# Shaping a minibinder for a Rosistilla Hpt domain

A single tyrosine stands out at this site, a broad ring on a mostly helical surface of small, greasy and charged side chains. It belongs to our target, an Hpt domain protein from Rosistilla.

The target sequence: MSELPKDDKPWIDRLGECTGNHHESMVAVAEGLVMELPDVSQRLRVAIAGGTPKEIERYGHTLKSCLKYVSSGDEVALAEEIERCGRESRVSDAVALYDQLQPTVQAWQDRVQQWLDRQ

Our starting minibinder, 81 residues long: SSERQREALKEIVRVIIRFLAEEDREKAPEIIRALLEFAVLMTDGDIEELVERLADELREEAEDEELVERAIEELREIASQ

Predicted starting complex, target first:
Amino acid sequence: MSELPKDDKPWIDRLGECTGNHHESMVAVAEGLVMELPDVSQRLRVAIAGGTPKEIERYGHTLKSCLKYVSSGDEVALAEEIERCGRESRVSDAVALYDQLQPTVQAWQDRVQQWLDRQ
Amino acid sequence: SSERQREALKEIVRVIIRFLAEEDREKAPEIIRALLEFAVLMTDGDIEELVERLADELREEAEDEELVERAIEELREIASQ
Repeated sequence: MSELPKDDKPWIDRLGECTGNHHESMVAVAEGLVMELPDVSQRLRVAIAGGTPKEIERYGHTLKSCLKYVSSGDEVALAEEIERCGRESRVSDAVALYDQLQPTVQAWQDRVQQWLDRQ
Repeated sequence: SSERQREALKEIVRVIIRFLAEEDREKAPEIIRALLEFAVLMTDGDIEELVERLADELREEAEDEELVERAIEELREIASQ
């Protein structure tokens, strides 16, 4: 199980860079991330379970793009590989990658919410 | 989820209006682009359709018609790039 770095500065700096370093824009995107991360993760899980490569590629891409707002780490590479699995119709490979990635997605969801609660 | 996405889009609209009303207008294109790109992810939709939805929200939510039309012009210019 992957644990996020304890220091908030790197991910807050990245969110700022992605949103023009404007606090209200950072909050708006963070609120969107907390809502979008669980939805796209669930849609990806359903796509993998249903064996639908185009949807795996689509939601893998969306998840990767969402995660890039807070991270440049291994979870982004995992989402990119899931996207590639969809593009290359390697559905069974995506199962293990999703299982590896999902705890980190949940952790980001929680971390961003905690930050939002303090704004 | 659809209702929550609509609420999030309204927050994006309010931020855009504030940027255009404030003296940080030099940064407005960069920030509007960042917000538009994120809104596309949230709606999983066509950028042109999204821009028209945001334009409708801007016209509905804001009282300053001149500011709203400037915001819509900025959105369309950014979307056309």

Every structure and binding effect we discuss is computed, not measured. Each round makes substitutions in the binder and compares the result with the working design, the best so far.

## L35->E and L41->K

Following L35->E and L41->K, the complex is predicted to be less stable. Binder L35 rests against target S25, and binder L41 against target S65; the variant has no reliable pose. Charges may be costly where leucines packed, though we cannot separate the two.

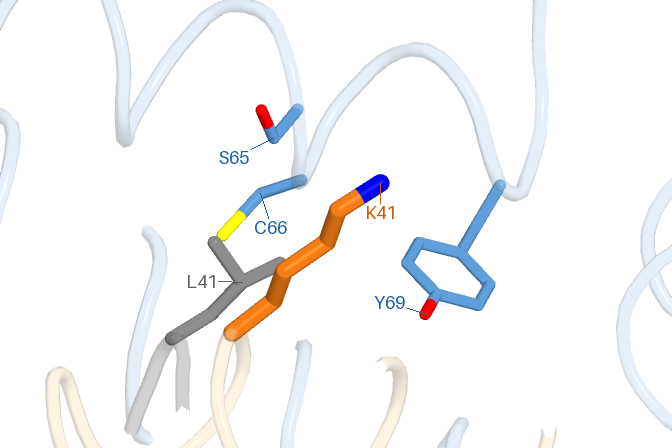
L41->K, overlaid on the earlier pose near target S65, C66 and Y69, with the old side chain gray, the new orange and target residues blue. Dashes in these pictures mark polar contacts in a single prediction; some don't hold up in repeat predictions, and the text doesn't count them.

## A34->R

For A34->R, the model reports impaired binding. This alanine on the binder's second helix only grazes target C18, T19 and Y69. With arginine, the binder cannot be placed confidently, perhaps because the long, charged chain lacks room.

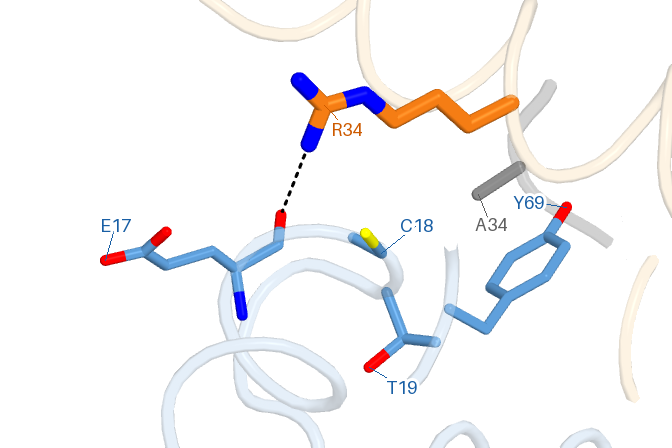
A34->R beside target E17, C18, T19 and Y69.

## F19->Y

The model suggests that F19->Y lowers affinity. On the binder's first helix, F19 lies against target H22. Tyrosine adds just a hydroxyl, yet the pose becomes uncertain, so extra length or polarity seems unwelcome.

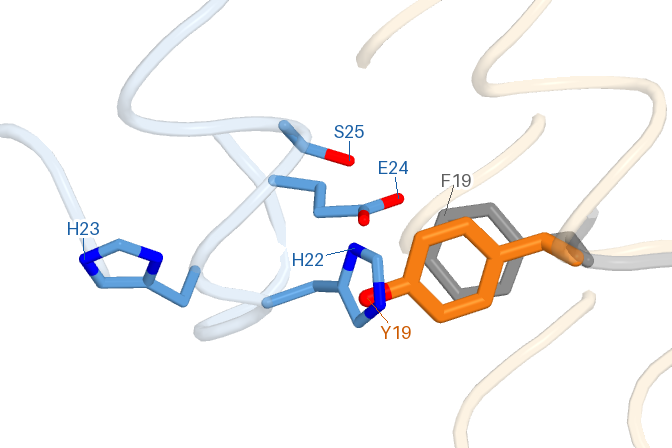
F19->Y, overlaid on the earlier pose near target H22, H23, E24 and S25.

## F19->L

From what the model says, F19->L likely enhances binding greatly. Leucine keeps the contact with target H22, and a smaller nonpolar side chain may fit there better than either ring. The gain comes even though binder E11 now sits near the like charge of target E24. This becomes the working design.

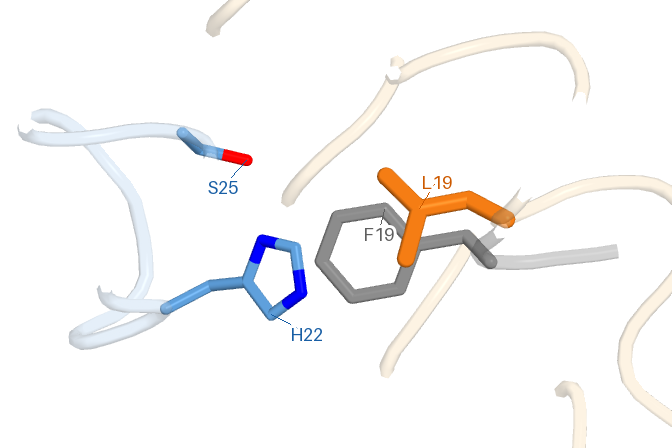
F19->L beside target H22 and S25.

## E11->Q, I12->M and L35->K

With E11->Q, I12->M and L35->K in place, the binder is predicted to fall far short of the working design. Glutamine removes the charge near target E24, and methionine replaces a side chain that brushes target A28, but no dependable pose emerges. Charging binder L35, which packed against target S25, is again a suspect, though never tested alone.

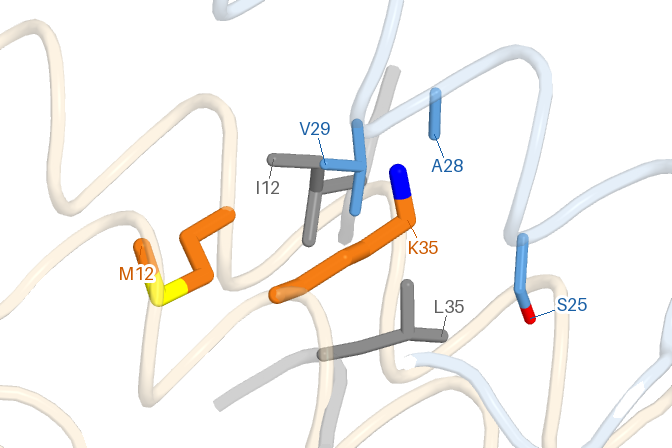
L35->K and I12->M beside target S25, A28 and V29.

## Q5->Y, I12->M and L41->T

Next come Q5->Y, I12->M and L41->T, and predicted binding worsens sharply. Binder Q5 packed against target M35 and hydrogen-bonded to target E36; tyrosine merely skims M35. Binder L41 lay against target T62, S65 and C66, which the shorter threonine hardly reaches. Methionine, like isoleucine, just brushes target A28. Binder E11 no longer sits near target E24, but the two weakened contacts plausibly matter more.

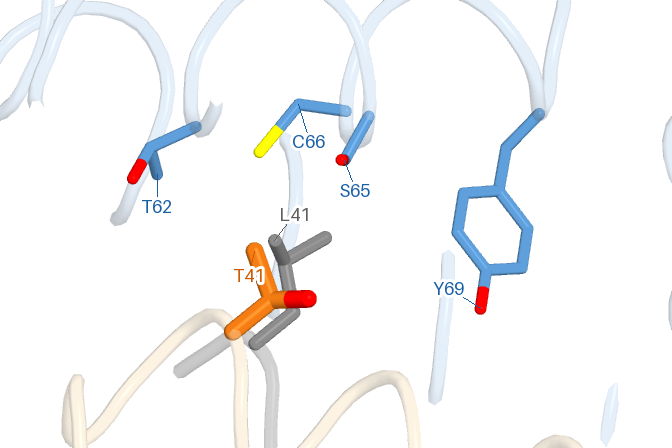
L41->T beside target T62, S65, C66 and Y69.

## I31->S and D44->I

After I31->S and D44->I, the modelled complex is less stable. Binder position 31 trades packing against target G20 and H22 for a hydrogen bond to the backbone of target T19. In a binder loop, D44 gives up its salt bridge to target R58. Isoleucine still touches that arginine but cannot balance its charge, a plausible cost.

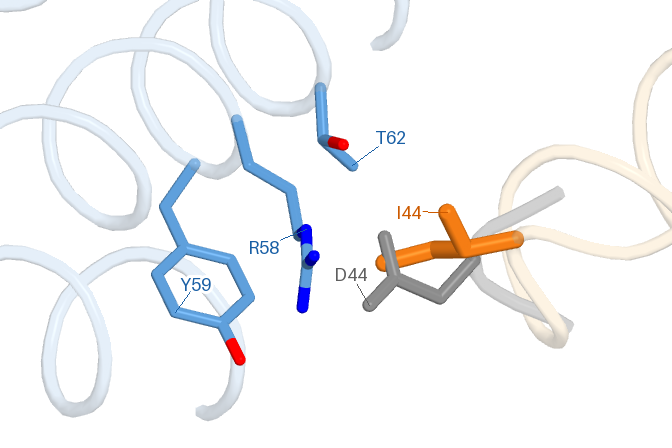
D44->I beside target R58, Y59 and T62.

## R18->Y

The prediction for R18->Y is severely impaired binding. R18, on the binder's first helix, forms a salt bridge with target E24. A neutral tyrosine cannot replace that pairing, which probably explains why no trustworthy pose remains.

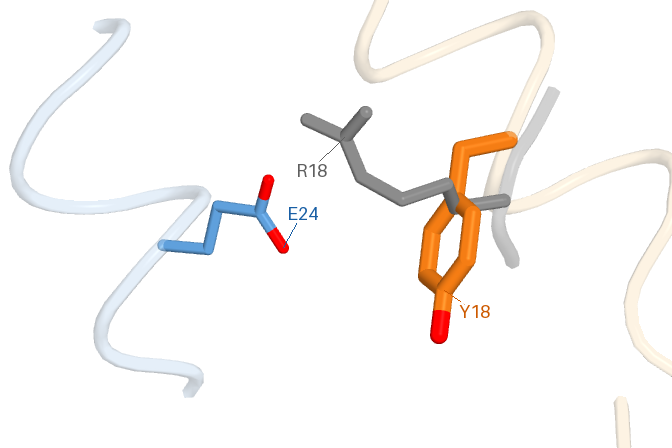
R18->Y, overlaid on the earlier pose near target E24.

## E11->T, R18->K and F38->Y

The model suggests that E11->T, R18->K and F38->Y leave affinity far lower than before. Threonine removes the charge near target E24, while lysine keeps the positive charge opposite it in a shorter form. Binder F38 nestles among target V29, G32, L33 and Y69, our tyrosine, where a hydroxyl may be hard to bury. With the pose unresolved, we cannot assign blame.

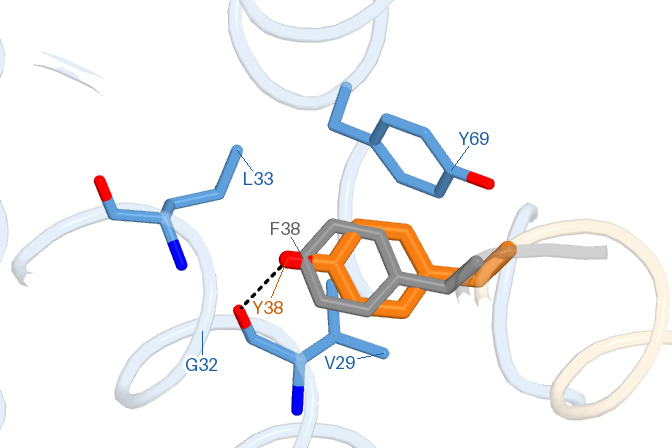
F38->Y beside target V29, G32, L33 and Y69.

## E11->S, A34->Q and F38->Y

Together, E11->S, A34->Q and F38->Y likely diminish binding greatly, says the model. Again there is no convincing pose. Serine removes the charge near target E24, but glutamine enlarges binder position 34, as arginine did, and the hydroxyl returns to the nonpolar patch around target L33. Either could be responsible.

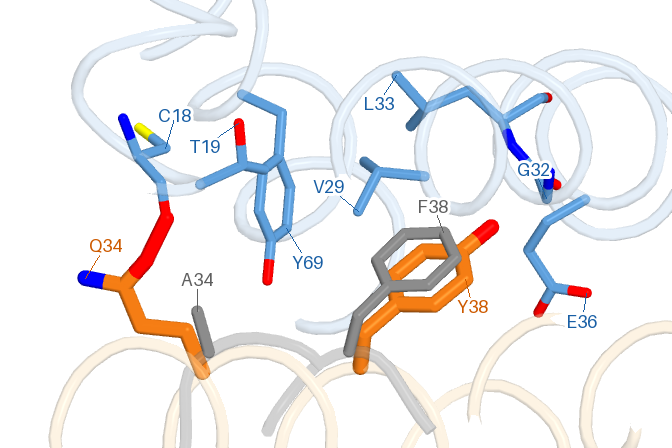
F38->Y and A34->Q beside target C18, T19, V29, G32, L33, E36 and Y69.

## E11->K and E61->M

Carrying E11->K and E61->M, the binder is predicted to outperform the working design. Where glutamate sat near target E24, lysine packs against target E31 and forms a salt bridge with it. Position 61, on the binder's third helix, has no lasting target contact either way. The charge reversal is the likelier cause, although it is not isolated. We keep both substitutions.

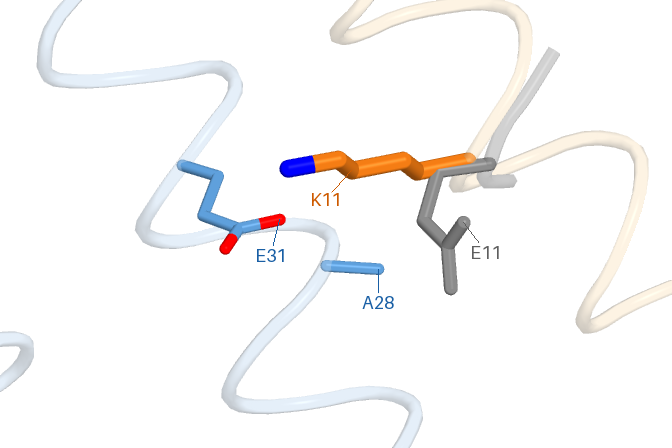
E11->K beside target A28 and E31.

## V15->L, R25->I and I31->S

With V15->L, R25->I and I31->S, predicted binding roughly holds. Leucine covers target E24 and S25 as valine did, and binder loop position 25 loses its faint touch on target H22. Serine again exchanges packing for a hydrogen bond to the backbone of target T19. Binder A34 gains packing on T19, while binder K11 loses its packing on target E31.

Since I31->S is tolerated here, suspicion for the earlier loss shifts toward D44->I. The working design is unchanged.

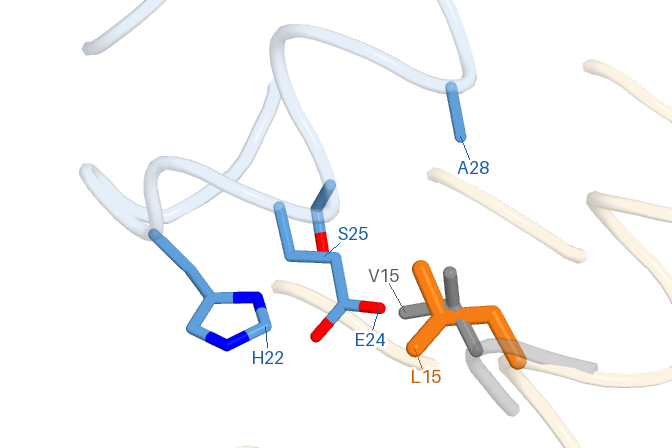
V15->L beside target H22, E24, S25 and A28.

## R4->E, K11->R and F38->G

Following R4->E, K11->R and F38->G, the complex is predicted to be far less stable, and its arrangement is unclear. Binder position 4, which touched target M35, turns negative near an acidic stretch, while position 11 stays positive. Glycine removes the entire ring from the patch around target L33 and tends to weaken helices, making it our leading suspect.

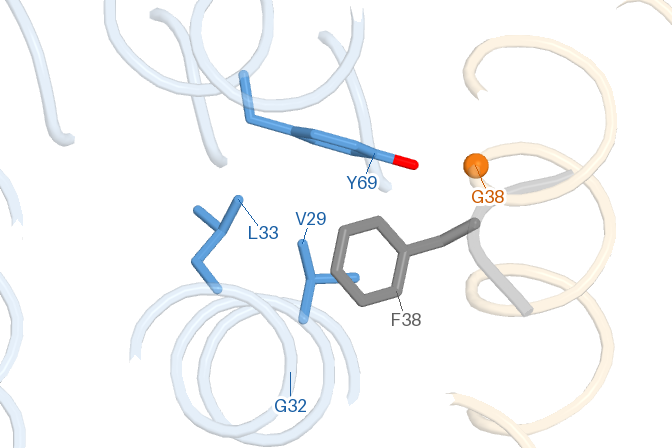
F38->G beside target V29, G32, L33 and Y69.

## F38->E and D44->R

For F38->E and D44->R, the model reports greatly impaired binding. It finds no credible pose, but the old contacts suggest two problems. Glutamate brings charge to the nonpolar patch that binder F38 covered, and arginine replaces the salt bridge to target R58 with a potential repulsion.

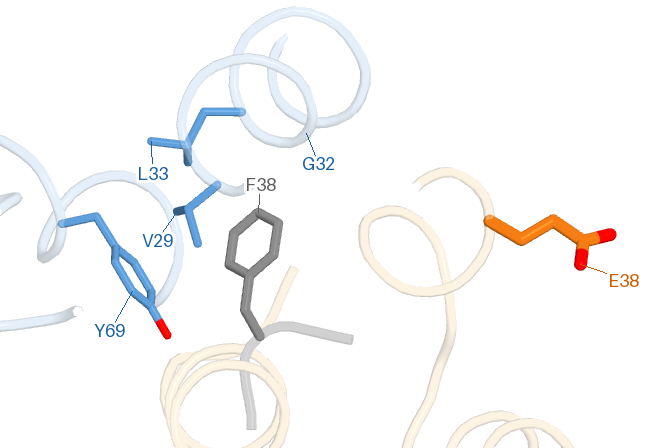
F38->E, overlaid on the earlier pose near target V29, G32, L33 and Y69.

## Q5->R and A8->M

The model suggests that Q5->R and A8->M leave affinity about where it was. Binder position 5 exchanges hydrogen bonds to target E36 and D39 for salt bridges and packs against target M35, but approaches the like charge of target R43. Methionine packs against target A28, E31, G32 and M35, where alanine made only glancing contact.

Elsewhere, binder R25 gains packing on target H22, binder M42 shifts from target G32 to M35, and binder K11 loses packing on target E31. Gains and losses may cancel, and we keep the working design.

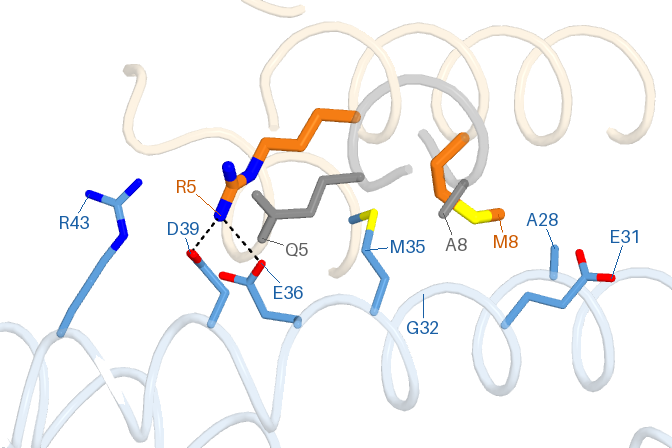
Q5->R and A8->M beside target A28, E31, G32, M35, E36, D39 and R43.

## R4->S, L54->I and E77->R

From what the model says, R4->S, L54->I and E77->R likely enhance binding. Serine touches target M35 as arginine did. Positions 54 and 77, on the binder's third and fourth helices, make no persistent target contact before or after. The contacts do not explain this gain, and all three substitutions are kept.

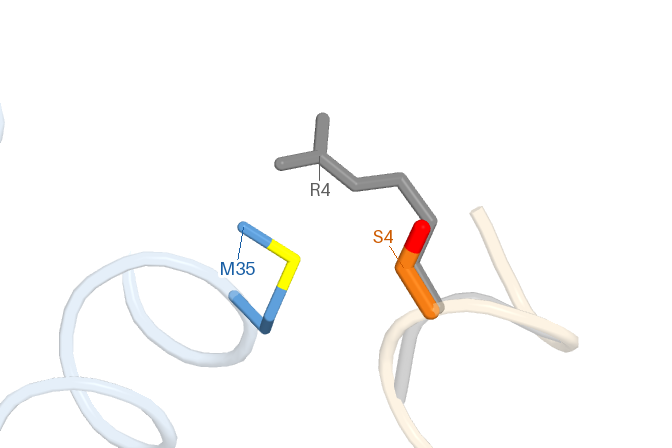
R4->S beside target M35.

## What this target wants

That variant is our best overall, predicted to bind far better than the start, with a confidently modelled interface. It carries R4->S, E11->K, F19->L, L54->I, E61->M and E77->R.

Its sequence: SSESQREALKKIVRVIIRLLAEEDREKAPEIIRALLEFAVLMTDGDIEELVERIADELREMAEDEELVERAIEELRRIASQ

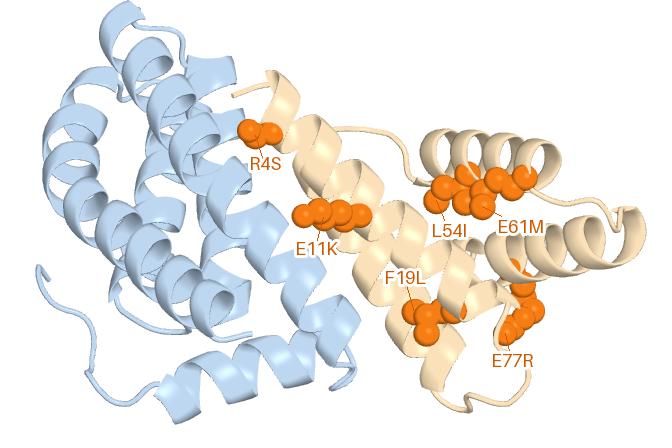
The final complex, with the target pale blue, the binder pale orange and side chains that differ from the start as orange spheres.

The predictions favor a nonpolar face on the binder's second helix: F38 against target V29, G32, L33 and Y69, flanked by L35 on target S25, L41 on target S65 and M42 on target G32, with a small residue at binder position 34. On the first helix, they prefer leucine to either ring at position 19, facing target H22.

Around that face, they favor complementary polar partners: binder R18 for target E24, binder K11 for target E31, binder D44 for target R58, and glutamine or arginine at binder position 5 for target E36 and D39. Binder positions 8, 15 and 31 appear more forgiving.

They argue against charging the second helix's nonpolar face, replacing binder F38, shortening binder L41 or breaking the salt bridges, though much of that evidence comes from combined substitutions.